Interviewer: The target is an ester cyclase from Luteolibacter: MSETNREKAFRWMEGIWNQRQFGVIDELFAPNGVGHHEGMETHDVESMHHFVAGILEAFPDIRVEVDHAIEEGDHVVIRWTAHGTHIGNNLGVPATEAEVSFSGMTWMTFDDNGQICEGWDSWNQGALIQQLAQAALVR

The starting minibinder is: SEQEELLERILNVIKQIKEMSRENAEDPDAVHDLDRYMMVLEIFKDVASEEMDKKGFSEEQKEEVDKQFDEAIEFVERLKQEVLQ

Designer: All the structures and binding effects here come from computation, not measurement.

Interviewer: What does Asp33Tyr/Phe44Ile/Val47Tyr do to the binder's second helix?

Designer: Asp33 has no steady partner, Phe44 sits against target Val93, Ala133, Ala136 and Leu137, and Val47 meets target Ala133, Gln134 and Leu137. Predicted affinity falls sharply. Tyr33 reaches target Met40, but Ile44 loses Val93 and Ala136, and Tyr47 loses Leu137. That hydrophobic patch is probably less well filled.

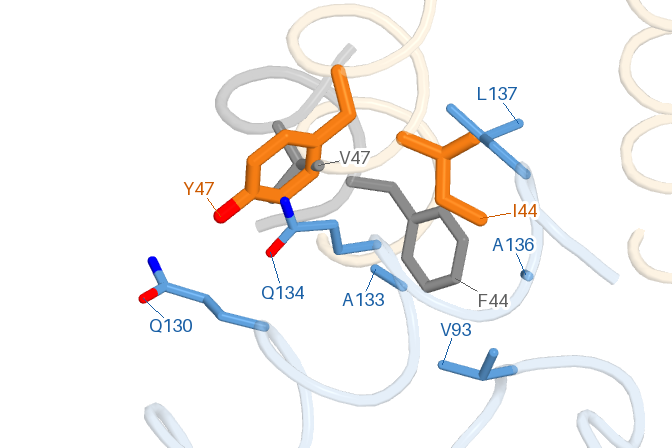
Val47Tyr and Phe44Ile near target Ala133 and Leu137, with old side chains gray, new ones orange and target residues blue. Each close-up shows one of several predicted models, with close polar atoms joined by dashes; some don't hold up in repeat predictions, and the text doesn't count them.

Interviewer: And Met20Ile/Asp33Met/Lys67Arg?

Designer: Met20, in the first helix, lies along the target loop at Asn89, Gly92, Val93 and Pro94; Asp33 and third-helix Lys67 have no steady partners. This design is predicted to bind better and becomes the reference. Ile20 keeps all but Val93, Met33 grazes target Asn90, and Arg67 stays clear. These contacts don't explain the gain.

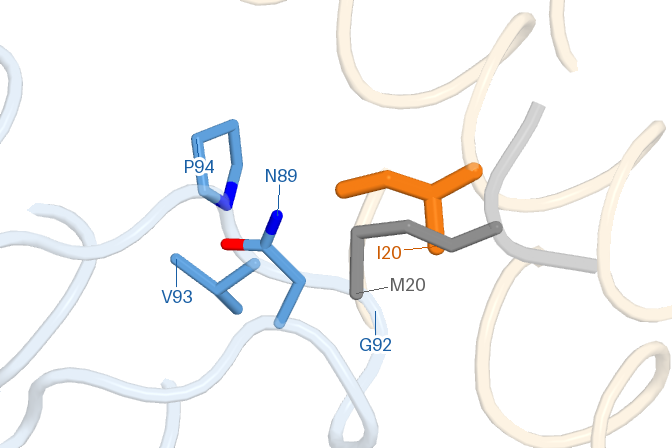
Met20Ile beside target Asn89, Gly92, Val93 and Pro94.

Interviewer: What about Ile17Leu/Asp29Trp/Ala48Ile?

Designer: Ile17 rests on target Pro94, Asp29 in the binder's loop touches target Met40, and Ala48 brushes target Leu137. The combination is predicted to weaken binding greatly. Trp29 adds target Glu41 and His50, but Leu17 loosens its hold. Ile48 presses on Leu137 while binder Arg9 and Phe44 lose their packing there, suggesting crowding.

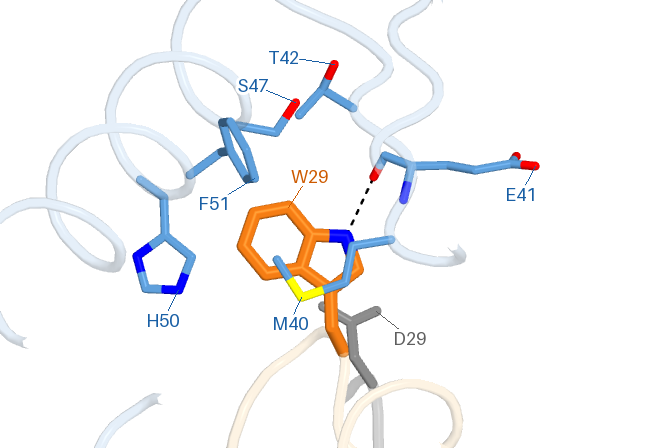
Asp29Trp near target Met40, Glu41 and His50.

Interviewer: How does Met33Leu/Ile43Leu fare?

Designer: Met33 grazes target Asn90, and Ile43 fits against Gly126, Ile129 and Gln130 on a target helix. Predicted affinity falls steeply. Leu33 still grazes Asn90, while Leu43 loses Gln130. Isoleucine's branching near the backbone may suit that surface, though the contact change is small for such a drop.

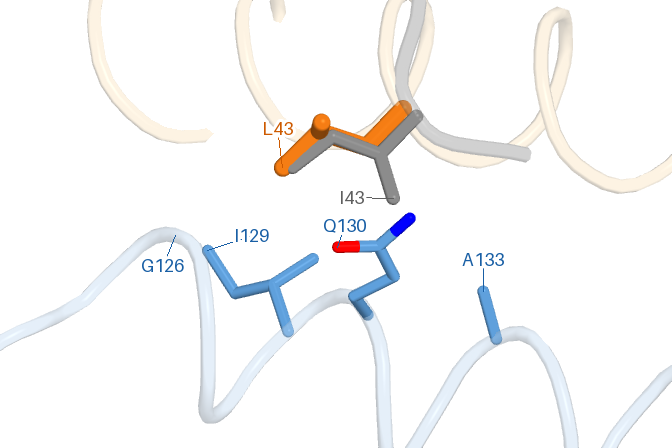
Ile43Leu against target Gly126, Ile129 and Gln130.

Interviewer: What happens with Asp29Ser/Glu51Gln?

Designer: Asp29 touches target Met40, and Glu51, late in the second helix, touches target Val138. The design is predicted to bind worse. Gln51 keeps its contact, but Ser29 seems too short to reach Met40. Removing both negative charges could also matter.

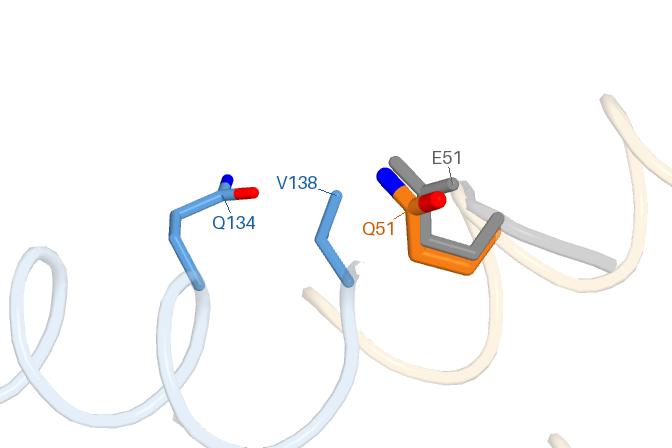
Glu51Gln near target Gln134 and Val138.

Interviewer: And Arg9Tyr/Val40Ile/Phe44Leu?

Designer: Arg9, in the first helix, hydrogen-bonds to the target's Leu137 backbone and lies against Arg139. Val40 touches target Val93 and Ile129, beside Phe44's patch. Predicted affinity falls a long way. Tyr9 lacks the hydrogen bond, and both Ile40 and Leu44 lose Val93. Binder Ile17 and Ile20 also lose loop contacts, so the interface probably shifts.

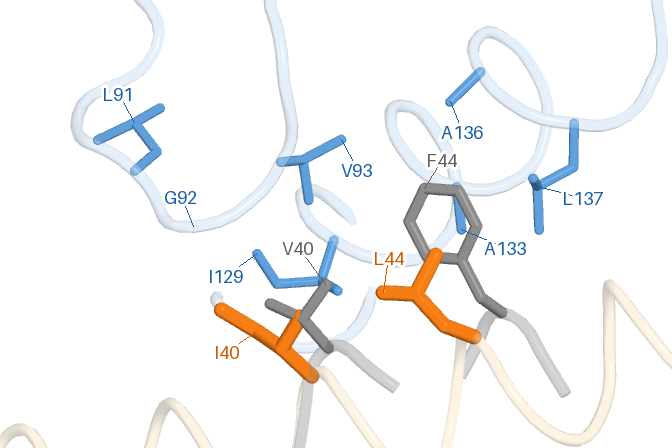
Phe44Leu and Val40Ile near target Val93, Ile129 and Ala133.

Interviewer: What of Met33Leu/Val47Met/Glu51Ser?

Designer: Met33 skims target Asn90, Val47 meets target Ala133, Gln134 and Leu137, and Glu51 meets target Val138. Together the mutations are predicted to weaken binding. Leu33 finds target Met40, but Met47 trades Leu137 for target Gln130, and Ser51 has no steady partner. Less cover for the target's hydrophobic tail is a plausible cause.

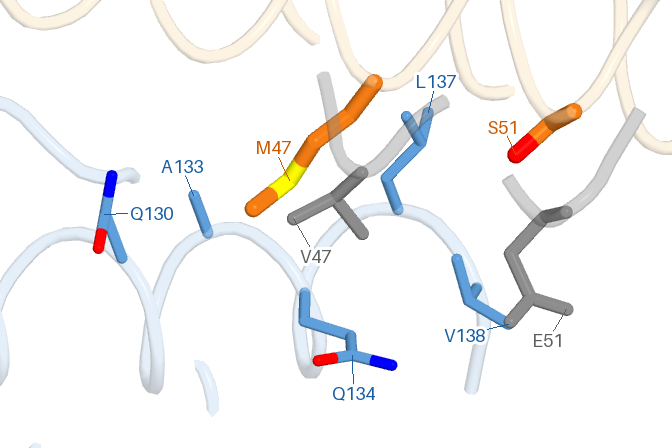
Val47Met and Glu51Ser near target Gln134, Leu137 and Val138.

Interviewer: How about Arg9Trp/Tyr37Phe/Glu51Ile?

Designer: Arg9 bonds to the target's Leu137 backbone, near the like-charged Arg139. Tyr37 bonds to the target's Asn90 backbone and touches Leu91 and Gly92; Glu51 touches target Val138. Predicted affinity is about unchanged, so the reference stays. Trp9 bonds to the target's Ala136 backbone instead, Ile51 adds Leu137, and Phe37 loses its hydrogen bond. Gains and losses may cancel.

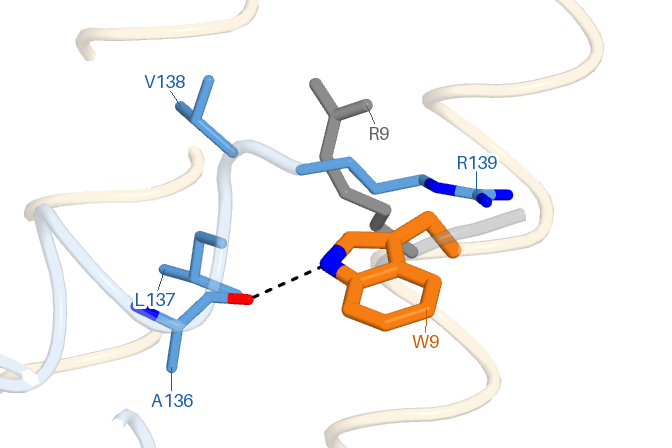
Arg9Trp beside target Ala136, Leu137 and Arg139.

Interviewer: What does Arg9Gln/Arg36Lys/Phe44Glu do?

Designer: Arg9 and Phe44 both hold target Leu137, while second-helix Arg36 bonds to the target's Asn90 backbone and leans on Leu91. This design is predicted to bind far worse, and its placement on the target is uncertain. Burying glutamate in a hydrophobic patch would be costly, but the arginine losses may contribute.

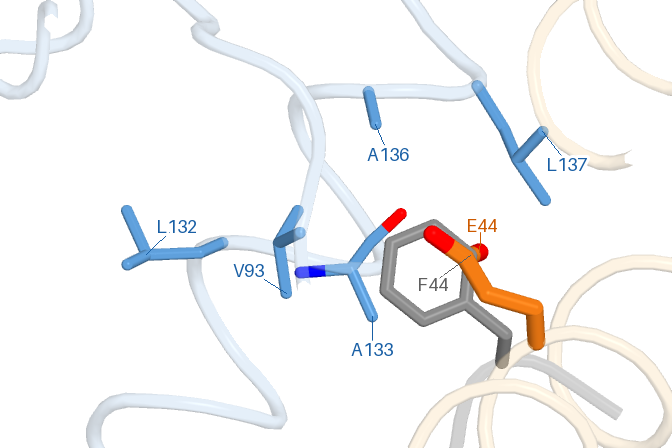
Phe44Glu near target Val93, Ala133 and Leu137.

Interviewer: And Ile17Asp/Ile43Lys?

Designer: Ile17 covers target Pro94, and Ile43 covers target Gly126, Ile129 and Gln130. There is a large fall in predicted affinity. Asp17 lets go, and Lys43 hydrogen-bonds to Gln130 but loses Gly126. A polar bond probably cannot repay putting charges on these nonpolar surfaces.

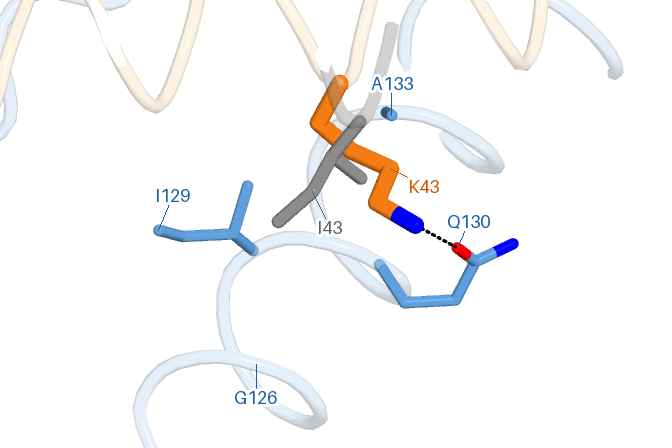
Ile43Lys beside target Ile129 and Gln130.

Interviewer: What comes of Phe44Trp/Glu51Asp?

Designer: Phe44 spans target Val93, Ala133, Ala136 and Leu137; Glu51 touches target Val138. The pair is predicted to weaken binding markedly. Both positions keep their partners, and Trp44 adds target Leu132 and a bond to the Ile129 backbone. But binder Ile20 loses target Asn89 and Gly92, so the larger ring may pry the neighboring interface apart.

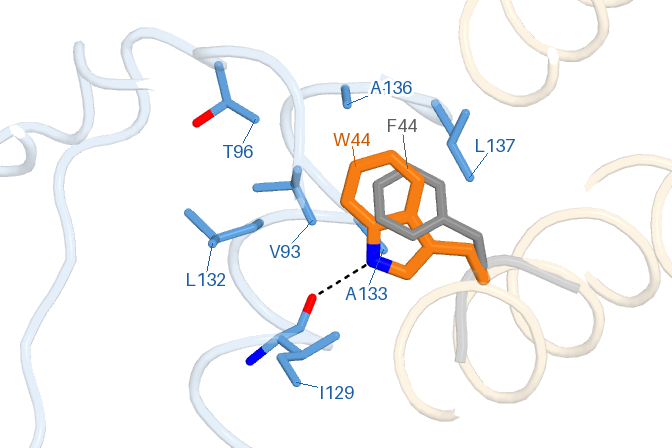
Phe44Trp among target Val93, Ile129, Leu132 and Leu137.

Interviewer: How does Arg9Val/Arg36Lys/Ile43Leu go?

Designer: The arginines bond to the target backbone at Leu137 and Asn90, respectively, and Ile43 meets target Gly126, Ile129 and Gln130. Predicted affinity falls heavily, with no reliable binding arrangement. Valine has no side-chain hydrogen-bond donor, and lysine lacks arginine's broad, flat tip, so those anchors may be lost.

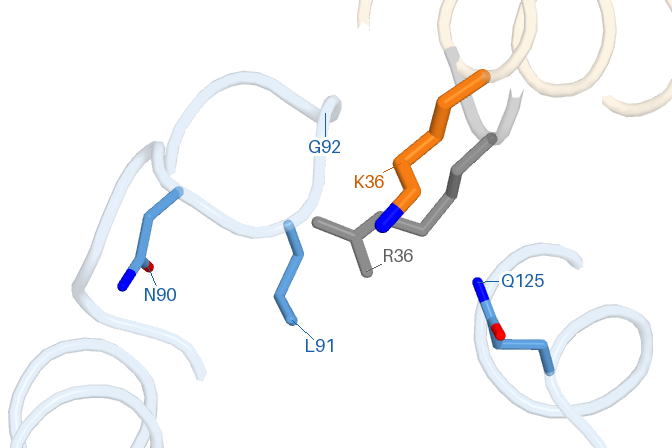
Arg36Lys near target Asn90, Leu91 and Gln125.

Interviewer: What about Ile17Phe/Val40Ile?

Designer: Ile17 touches target Pro94, and Val40 touches target Val93 and Ile129. The design is predicted to bind much worse. Ile40 keeps its partners and Phe17 adds target Gly92 and Val93, but binder Ile20 comes off the loop. The added bulk likely displaces it.

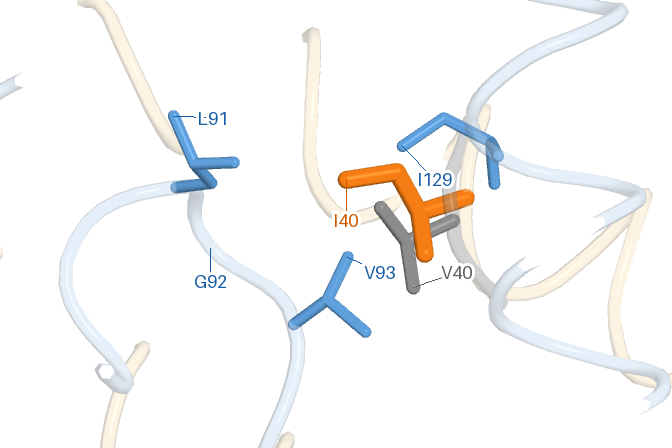
Val40Ile between target Val93 and Ile129.

Interviewer: And Arg36Glu/Glu51Asp?

Designer: Arg36 holds target Asn90 and Leu91, and Glu51 meets target Val138. Predicted affinity falls drastically, and the binder's position becomes doubtful. Glutamate cannot donate a hydrogen bond to a backbone carbonyl, which may be part of the cause.

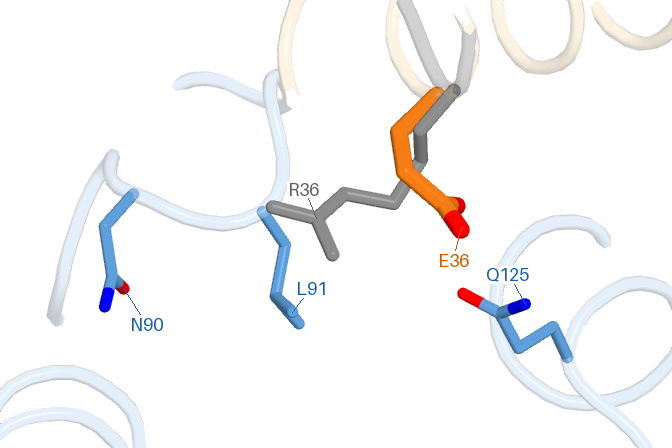
Arg36Glu, laid onto the reference's pose, near target Asn90, Leu91 and Gln125.

Interviewer: What does Pro28Met/His32Pro do?

Designer: Pro28, in the loop, has no steady partner; His32, early in the second helix, touches target Gly39 and Met40. This is predicted to strengthen binding, and it becomes the reference. Met28 reaches target Ser47 and His50, while Pro32 keeps Met40. Methionine may extend the interface, and proline may steady the helix's start.

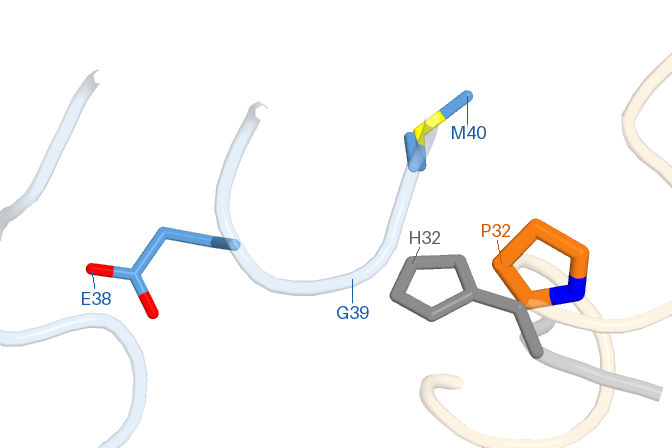
His32Pro near target Gly39 and Met40.

Interviewer: How about Asn24Asp/Met28Ile/Met39Phe?

Designer: First-helix Asn24 has no steady partner, Met28 touches target Ser47 and His50, and second-helix Met39 touches target Gln125. Predicted affinity falls substantially. Phe39 adds target Gly126 and Ile129, but Ile28 loses its partners, and binder Asp27 and Arg36 lose hydrogen bonds to target His50 and Asn90. The binder's loop seems to pull away.

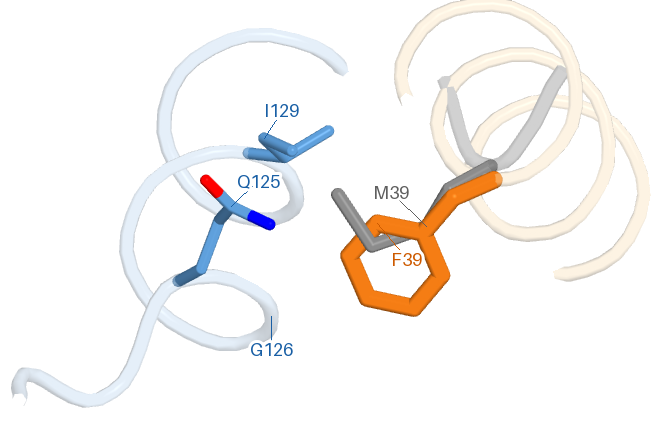
Met39Phe against target Gln125, Gly126 and Ile129.

Interviewer: And Gln16Glu/Ile20Phe/Val40Arg?

Designer: Gln16 and Ile20 lie on the target loop around Pro94, and Val40 sits against target Val93 and Ile129. The design is predicted to bind far worse. Glu16 and Phe20 stay on the loop. Arg40 bonds to target Gln125 and the Leu91 backbone but loses Val93, and binder Ile17 loses Pro94. The site may be too tight for these larger residues.

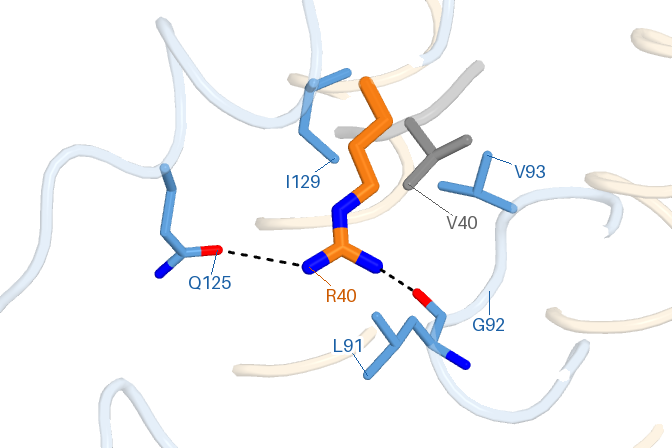
Val40Arg near target Leu91, Gln125 and Ile129.

Interviewer: What happens with Leu6Val/Asp29Leu/Phe44Trp?

Designer: First-helix Leu6 brushes target Leu137, Asp29 touches target Met40, and Phe44 fills the patch between target Val93 and Leu137. Predicted affinity again falls sharply. Val6 and Leu29 have no steady partners. Trp44 gains as before, but binder Ile43 and Val47 lose target Gly126 and Gln134, again suggesting an oversized ring.

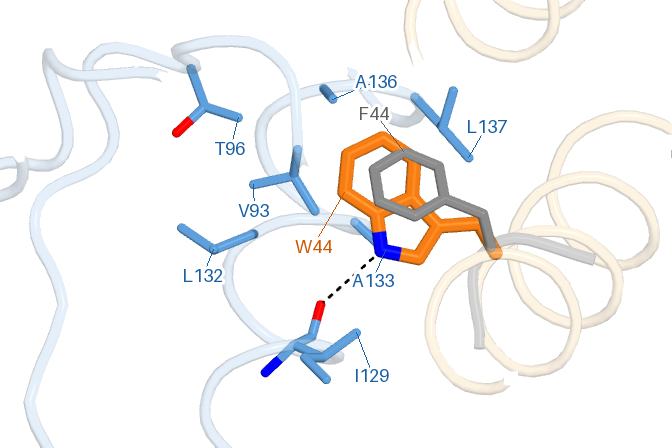
Phe44Trp near target Leu132, Ala133 and Leu137.

Interviewer: And Asp29Phe/Tyr37Asn?

Designer: Asp29 touches target Met40; Tyr37 bonds to the target's Asn90 backbone and rests on Leu91 and Gly92. Predicted affinity rises, making this the reference. Asn37 only skims that loop, but Phe29 nestles among target Met40, Thr42, Ser47, His50 and Phe51. The ring probably fits this partly aromatic site well. Leucine made no steady contact there and tryptophan missed Phe51, so shape seems to matter.

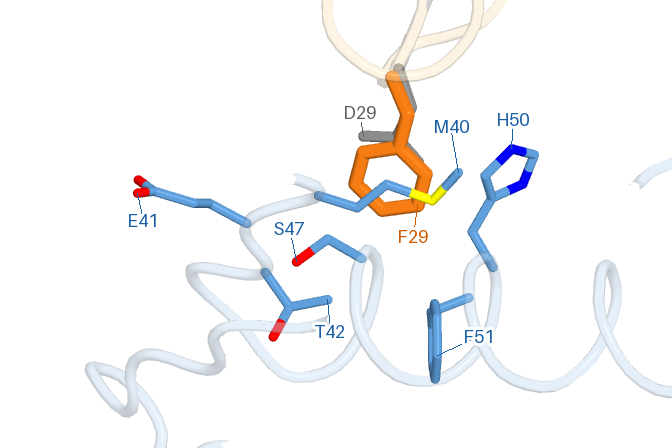
Asp29Phe among target Met40, Thr42, Ser47, His50 and Phe51.

Interviewer: Which design is best overall?

Designer: That one, carrying Met20Ile/Pro28Met/Asp29Phe/His32Pro/Asp33Met/Tyr37Asn/Lys67Arg. It is predicted to bind far better than the start, with a confidently modelled interface.

Its sequence is: SEQEELLERILNVIKQIKEISRENAEDMFAVPMLDRNMMVLEIFKDVASEEMDKKGFSEEQKEEVDRQFDEAIEFVERLKQEVLQ

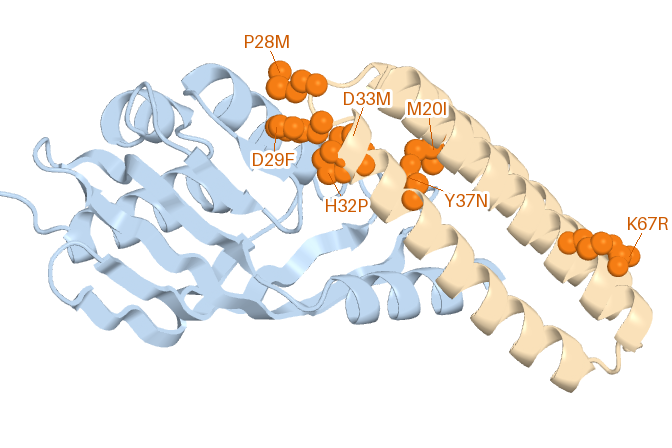
The final complex, with the target pale blue, the binder pale orange and side chains that differ from the start as orange spheres.

Interviewer: What does this target want from a binder?

Designer: Mutations always come in groups, so single-position preferences are inferences. The predictions favor a closely fitted hydrophobic face: binder Val40, Ile43, Phe44 and Val47 against target Val93 and the helix from Gly126 to Leu137, with Ile17 and Ile20 on the Pro94 loop. They favor Arg36 for hydrogen bonds to the target's Asn90 and Leu91 backbone. Around target Met40, His50 and Phe51, they favor a flexible Met28 and an aromatic Phe29, followed by Pro32.

Binder positions 9, 37 and 51 look more tolerant. The predictions argue against charges on the hydrophobic face, replacing Arg36, resizing Phe44, and bulk that gains local contacts while dislodging its neighbors.